Substitutions in a minibinder against a bacterial GntR-type protein

The target is a bacterial HTH gntR-type domain-containing protein: MLLLDHKSRLPIYTQLYQEILRLSALGAMVPGEQLPSVRALAQELGVNPNTVQKAYQLLEHDGYICSVPGKGSFLCDMGDEAAKKKREAEQALEHAIRSALENAVSPDEIRALVERILTGGEAT

The starting design is a 77-residue minibinder: SLAERSERAIEIMAEHLGDPEKGRAAVREGEASSNPNEREYASTLRQILSGEGLSSADRLLAHFRLFKSMVAILEQQ

Computed backbone of the complex, before any changes:
Amino acid sequence: MLLLDHKSRLPIYTQLYQEILRLSALGAMVPGEQLPSVRALAQELGVNPNTVQKAYQLLEHDGYICSVPGKGSFLCDMGDEAAKKKREAEQALEHAIRSALENAVSPDEIRALVERILTGGEAT
Amino acid sequence: SLAERSERAIEIMAEHLGDPEKGRAAVREGEASSNPNEREYASTLRQILSGEGLSSADRLLAHFRLFKSMVAILEQQ
Repeated sequence: MLLLDHKSRLPIYTQLYQEILRLSALGAMVPGEQLPSVRALAQELGVNPNTVQKAYQLLEHDGYICSVPGKGSFLCDMGDEAAKKKREAEQALEHAIRSALENAVSPDEIRALVERILTGGEAT
Repeated sequence: SLAERSERAIEIMAEHLGDPEKGRAAVREGEASSNPNEREYASTLRQILSGEGLSSADRLLAHFRLFKSMVAILEQQ
């Protein structure tokens, strides 16, 4: 089954990262609960285990999960809906920037766009 | 598109997971369906709503199954 868009410009592991967060928001997990093993999730999704491993590493880097040697990966206690929304917004921004870079928007153009938005937001 | 179907699938799942009567109705309707994707969705939804026998890891896998089957249903439309 194709949950993930293999023809998207986004890396598959980034798409998986986003889907894990969306599903956990639906109550798929509570803080402190164990995530499936890399192999079990890879089998469910029909993707390379290395892809799942990269997604888990990104989730851990961003503070959404915690790895315990010999025990596995667990959902960290987020505790704050505002903090969760902030992380989701930061993720969406990163996604947009990466997409722009893939479509020949230069870093300088990205910086200029960001500055324009932040200044325009003040005028509004 | 896959993005639009994915967002719609999440909305439908949220309704079924968040409203016990709607969830149970969806299970009954899907279990009776001739469509394999609707039966898969209903079976998985029943598993999630019952909560019995699911480890925490299995719960996330079940939610991925639920999501996959809903996207497949929407793709058929």

Every structure and outcome described here comes from a model's prediction, with no experiment behind it.

The site is a hydrophobic patch formed by target L3, L16, I20, L23, L41 and L45, bordered by target E19, R22, L26 and E44 and by the target loop from G27 to P36. The binder lays helix 4 across the patch and that loop, while its helix 1 runs past target D5, R22 and L26.

We begin with L17V in helix 1, where the leucine only grazes target L26. The variant shows a loss in predicted affinity and is set aside. The binder can no longer be placed with confidence, and so slight an original contact does not explain why.

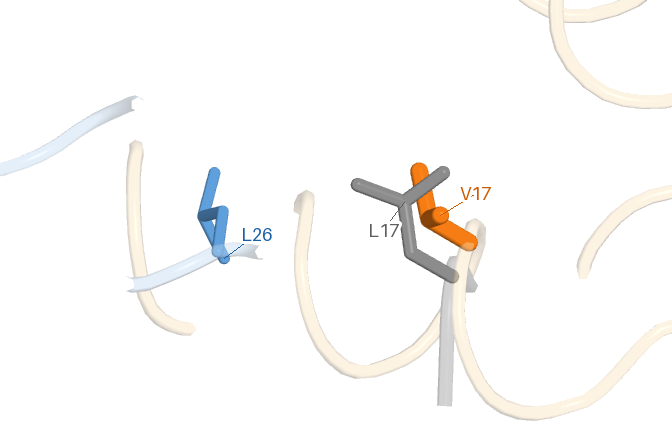
L17V beside target L26, with the old side chain gray, the new one orange and target residues blue. These views use one predicted model apiece and draw its polar contacts as dashes; the text goes by what most predictions agree on, which may be fewer bonds.

K68I replaces a helix 4 lysine that lies against target M1 and L3 and holds target E44 by a salt bridge and a hydrogen bond to its backbone. Under K68I, predicted binding is about the same, and the lysine stays. Isoleucine keeps only the packing against target L3, which suggests that the polar links here add little net benefit.

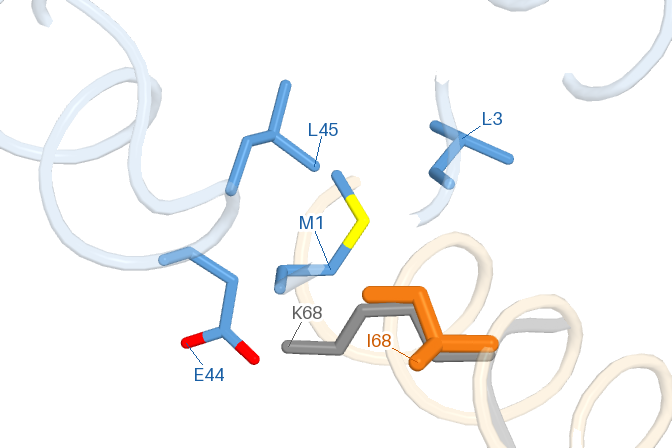
K68I with target M1, L3, E44 and L45.

The next design pairs E7D in helix 1 with A57S in the loop before helix 4. The glutamate scarcely meets target R22; the alanine rests on target P36 and shares a backbone hydrogen bond with target Q34. In this variant the modelled interaction is greatly strengthened, and both substitutions are carried forward. D7 forms a salt bridge with target R22, while S57 only brushes the target loop. Binder L60 gains a backbone hydrogen bond with target A28, and binder V71 reaches target L3. The shorter acid may position its charge better, but neither substitution is tested alone.

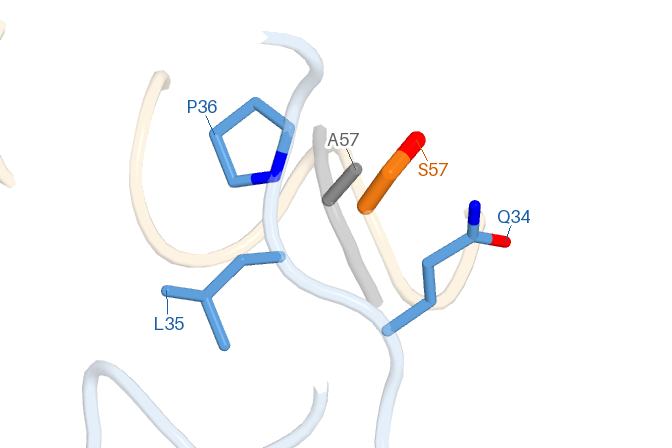
A57S with target Q34, L35 and P36.

R59G removes a helix 4 side chain that lies along target A28 and V30 and pairs with target E33. The result is a large loss in predicted affinity. Glycine is left with a marginal contact to target A28, and binder V71 leaves target L3. The loop probably needs a long side chain against it, and glycine may also loosen the binder's helix.

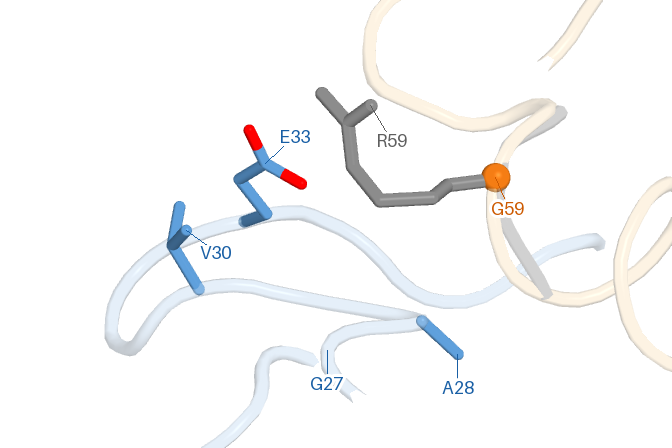
R59G with target G27, A28, V30 and E33.

F64M alters the middle of helix 4, where the ring sits among target L3, L16, E19, I20, L23, L41 and L45. With F64M, computed binding is worse. Methionine reaches only target I20, L23 and L45, so a slender, flexible chain seems unable to fill this hollow as the broad ring does.

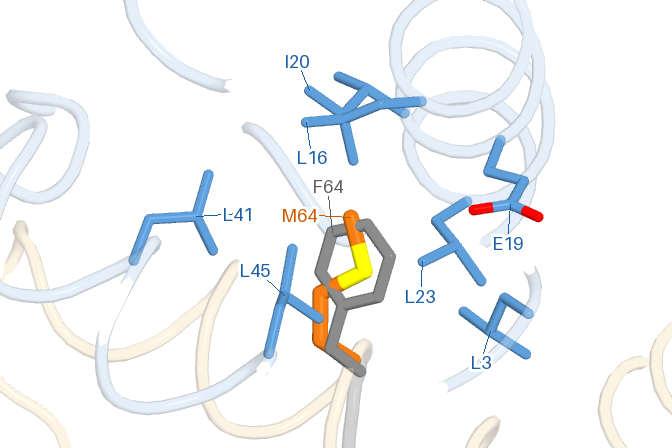
F64M among target L3, L16, E19, I20, L23, L41 and L45.

Next door, H63F replaces a histidine that rests on target A28. The predicted interaction is strengthened, and this becomes the best design so far. Phenylalanine spreads over target L26, G27 and A28. Binder R59 trades its salt bridge with target E33 for a hydrogen bond to the backbone of target G27, and binder L60 gives up its links to target A28 and M29. Wider coverage by a nonpolar ring apparently outweighs those losses.

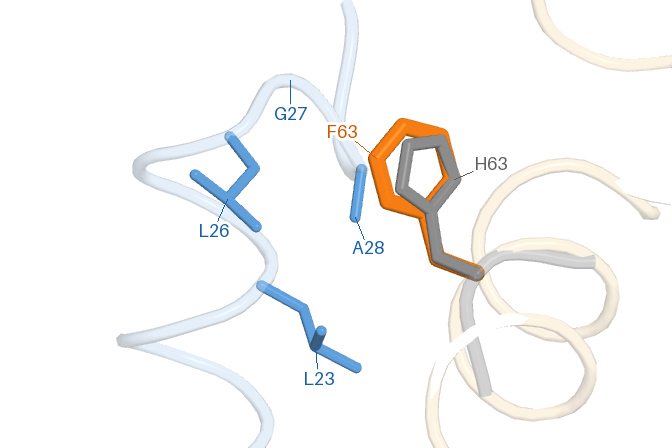
H63F with target L23, L26, G27 and A28.

F63V exchanges that ring, with its contacts to target L26, G27 and A28, for a small branched side chain. Predicted affinity falls steeply. Valine touches target L23 and A28, and binder M13 and L17 both come away from target L26. The ring may therefore help seat helix 1 as well as helix 4.

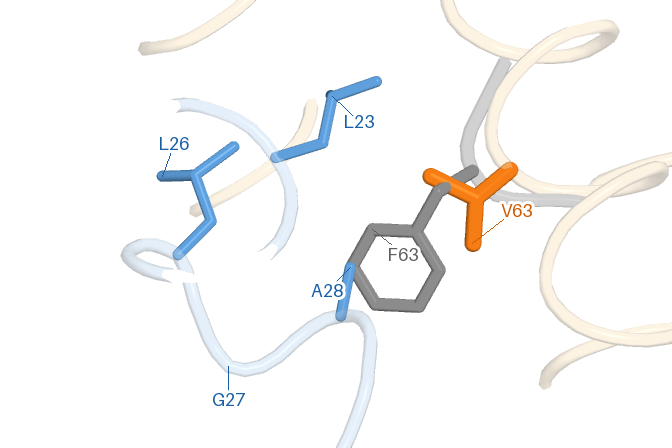
F63V with target L23, L26, G27 and A28.

F63I puts a somewhat larger branched residue in place of the same ring over target L26 to A28. Under F63I, modelled binding is far worse. Isoleucine meets only target A28, and binder L17 again leaves target L26. As with valine, binder R59 regains its salt bridge to target E33 without rescuing the design. Position 63 seems to need the reach of a flat ring as well as hydrophobicity.

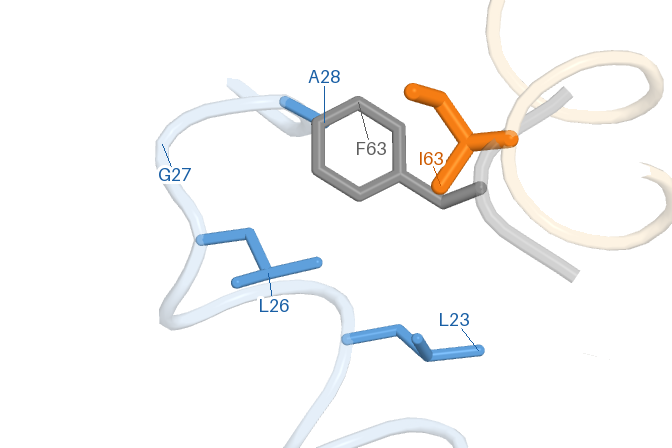
F63I with target L23, L26, G27 and A28.

L60F enlarges a helix 4 leucine that sits against target P36. In this variant the computed interaction is much weakened. The ring touches target I20, A28, M29 and P36, and binder S57 gains hydrogen bonds to the target loop, but binder R59 lifts off target A28 and V30. The added contacts do not account for the outcome; perhaps the extra bulk distorts the fit against the loop.

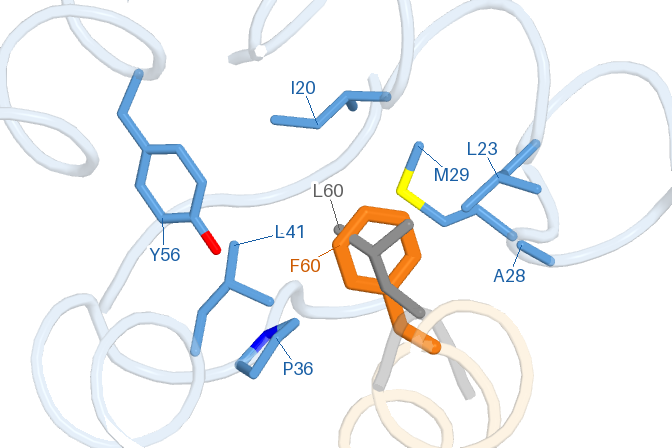
L60F with target residues including I20, A28, M29 and P36.

In helix 1, I10D puts an acid where isoleucine lies against target R22 and L26. The variant suffers a large loss in predicted affinity. Aspartate makes a salt bridge with target R22, but gives up target L26 and sits close to target E19. Lost hydrophobic packing and repulsion between the acids probably cost more than the bridge returns.

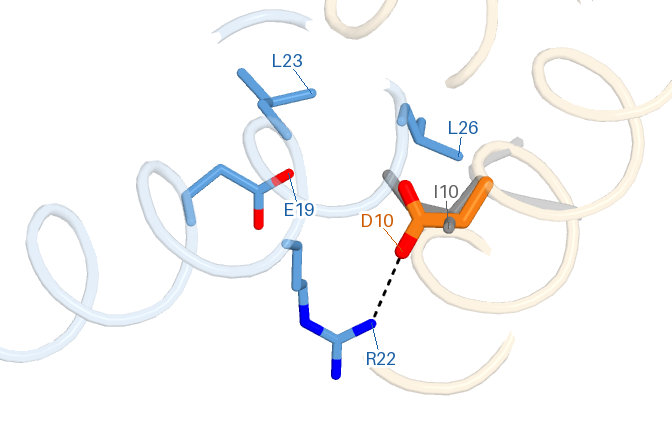
I10D with target E19, R22, L23 and L26.

L60G strips away the leucine side chain that rests on target P36. Under L60G, binding is expected to be far worse. Glycine only skims target Q34 and P36, the binder shifts, and its M13 and L17 lose target L26. Taken with L60F, this suggests that leucine is a spacer whose size sets how helix 4 sits.

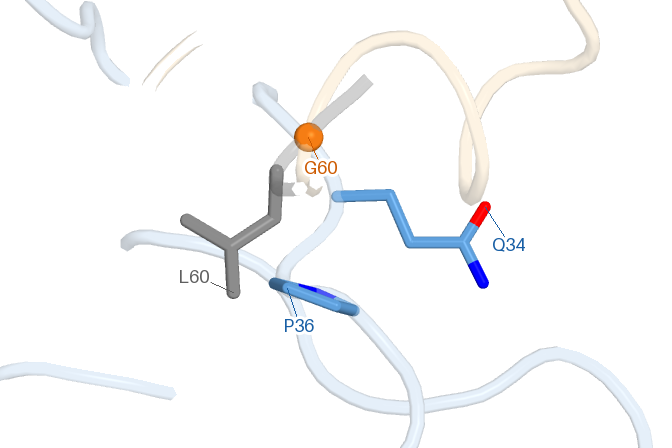
L60G near target Q34 and P36, with the old binder superimposed on the new pose.

Farther along helix 4, A72K replaces an alanine in glancing contact with target L2. The predicted interaction is roughly preserved, and alanine is retained. The lysine finds no lasting partner, and binder F64 and K68 lose contact with target L3 at little apparent cost. This position probably lies far enough out for a charge to face solvent.

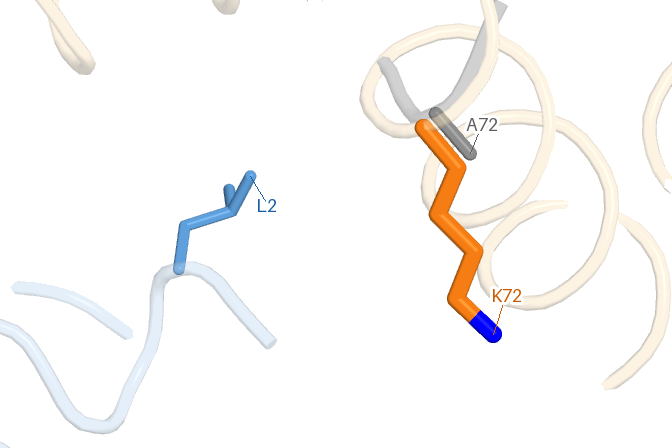
A72K near target L2.

R59M and L61Y come together in helix 4. The arginine hydrogen-bonds to the backbone of target G27 and lies on target A28 and V30; the leucine nestles among target P36, A40, L41 and E44. The pair brings a large loss in predicted affinity. No reliable placement emerges, so new contacts cannot be read. Methionine cannot donate arginine's hydrogen bond and tyrosine may be too bulky, but their effects cannot be separated.

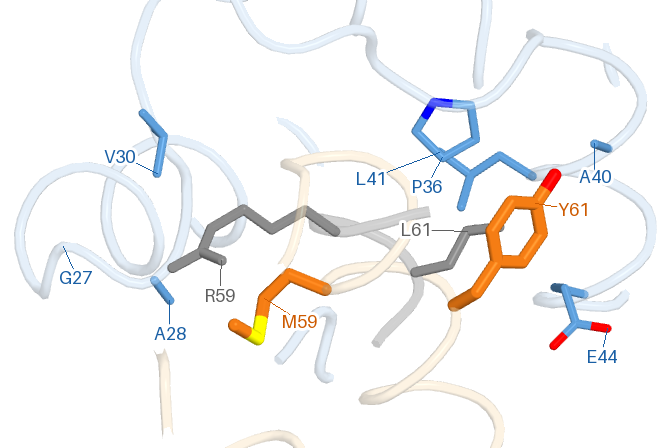
R59M and L61Y with target G27, A28, V30, P36, A40, L41 and E44.

Another design combines L17Y and S57W. The leucine now rests on target L26, and the serine lightly touches target Q34, L35 and P36. With these substitutions, computed binding is much worse. The binder's position is again uncertain. Either large ring could crowd the edge of the site or disturb the binder's fold, though there are no contacts to show it.

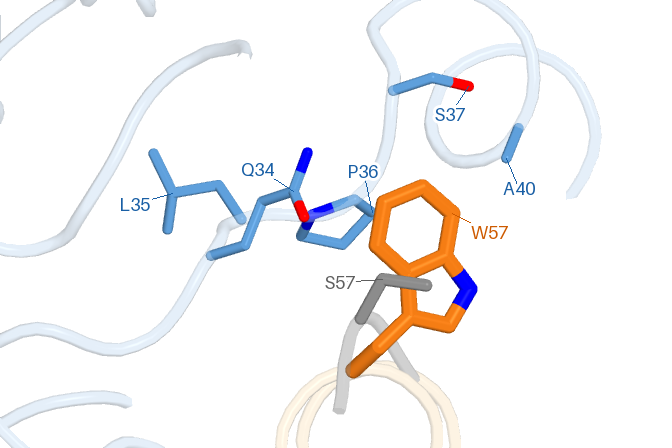
S57W with target Q34, L35, P36, S37 and A40.

L60V and R65V shorten the helix 4 leucine on target P36 and the arginine that lies against target E44 and pairs with its charge. In this variant the modelled interaction is greatly weakened. V60 touches target M29 and P36, and V65 still meets target E44, without the salt bridge. Binder L17 also leaves target L26. The missing charge, the smaller spacer or valine's poor fit to helices could each contribute.

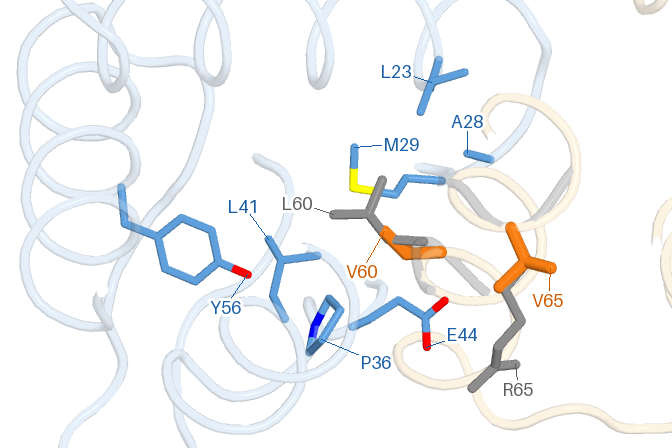
L60V and R65V with target residues including M29, P36 and E44.

D7P replaces the helix 1 aspartate that pairs with target R22. Predicted affinity drops sharply. Proline makes no stable contact with the target, and binder R59, F67 and V71 each lose some packing. Besides removing the salt bridge, proline probably distorts helix 1, with effects that spread to helix 4.

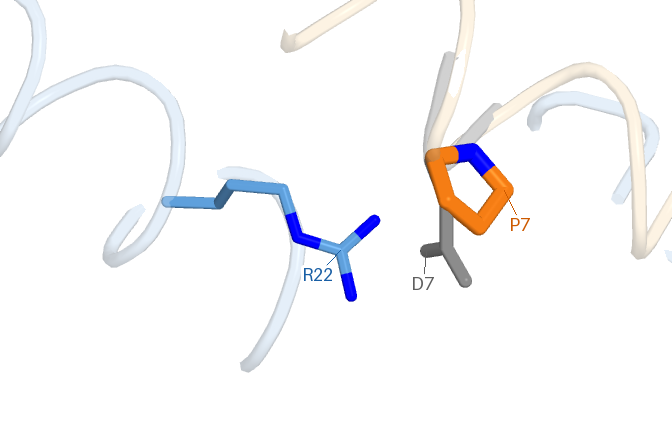
D7P with target R22.

L17K and L61K put charges in place of the leucine on target L26 and the leucine among target P36, A40, L41 and E44. Under this pair, predicted binding is worse. The binder adopts a different pose, with K17 just grazing target A25 and K61 holding nothing steadily. Lysine likely suits these largely nonpolar surfaces poorly, though either substitution could be responsible.

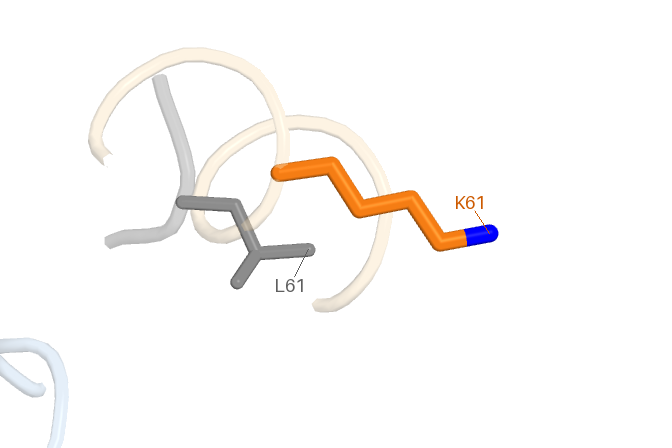
L61K, with the old binder superimposed on the new pose and no target residue near enough to draw.

S6R lengthens a helix 1 serine that by now only brushes target R22. In the S6R variant the predicted interaction is strengthened, and the substitution is kept. Arginine forms a salt bridge with target E19 and hydrogen-bonds to target Q15 and the backbone of target L3. Its length and positive charge seem to engage polar groups beyond serine's reach.

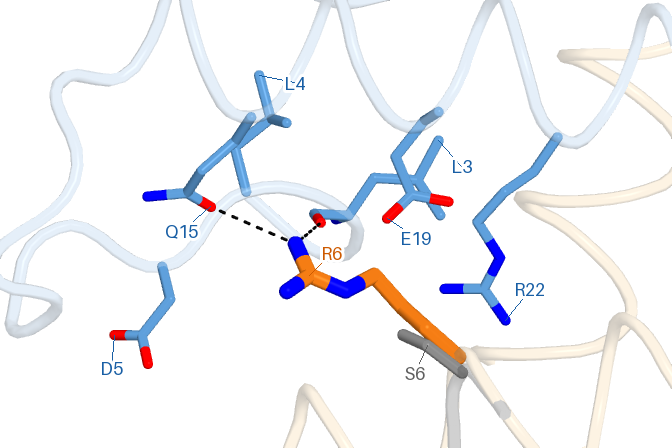
S6R with target L3, L4, D5, Q15, E19 and R22.

The best design overall carries S6R, D7 from E7D, S57 from A57S and F63 from H63F. It ranks far above the start in predicted binding, and its interface is modelled with confidence.

Its sequence is: SLAERRDRAIEIMAEHLGDPEKGRAAVREGEASSNPNEREYASTLRQILSGEGLSSSDRLLAFFRLFKSMVAILEQQ

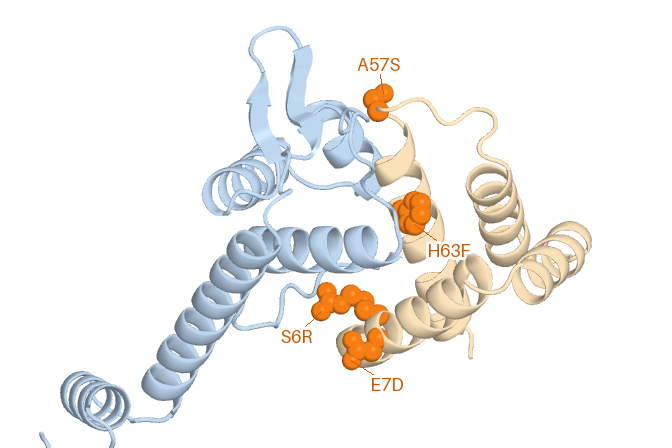
The whole final complex, with the target pale blue, the binder pale orange and side chains that differ from the start as orange spheres.

Against this target, the predictions favor a closely fitted hydrophobic face on helix 4. Binder F64 fills the central hollow, and F63 covers target L23 and L26 to A28, where phenylalanine does better than histidine and far better than valine or isoleucine. Position 60 favors leucine against target P36, and position 59 the long reach of arginine along the target loop, even without a salt bridge to target E33. Binder L61 and R65 appear worth keeping beside target E44, although they are changed only in pairs. Positions 68 and 72 tolerate the substitutions tried.

On helix 1, the predictions favor nonpolar I10 and L17 against target L26, and complementary charges at the rim: arginine at 6 for target E19 and, less certainly because it arrives with S57, aspartate at 7 for target R22. They argue against an acid at 10, proline at 7, glycine at 59 or 60, a ring at 60, and trading either phenylalanine at 63 or 64 for a smaller side chain.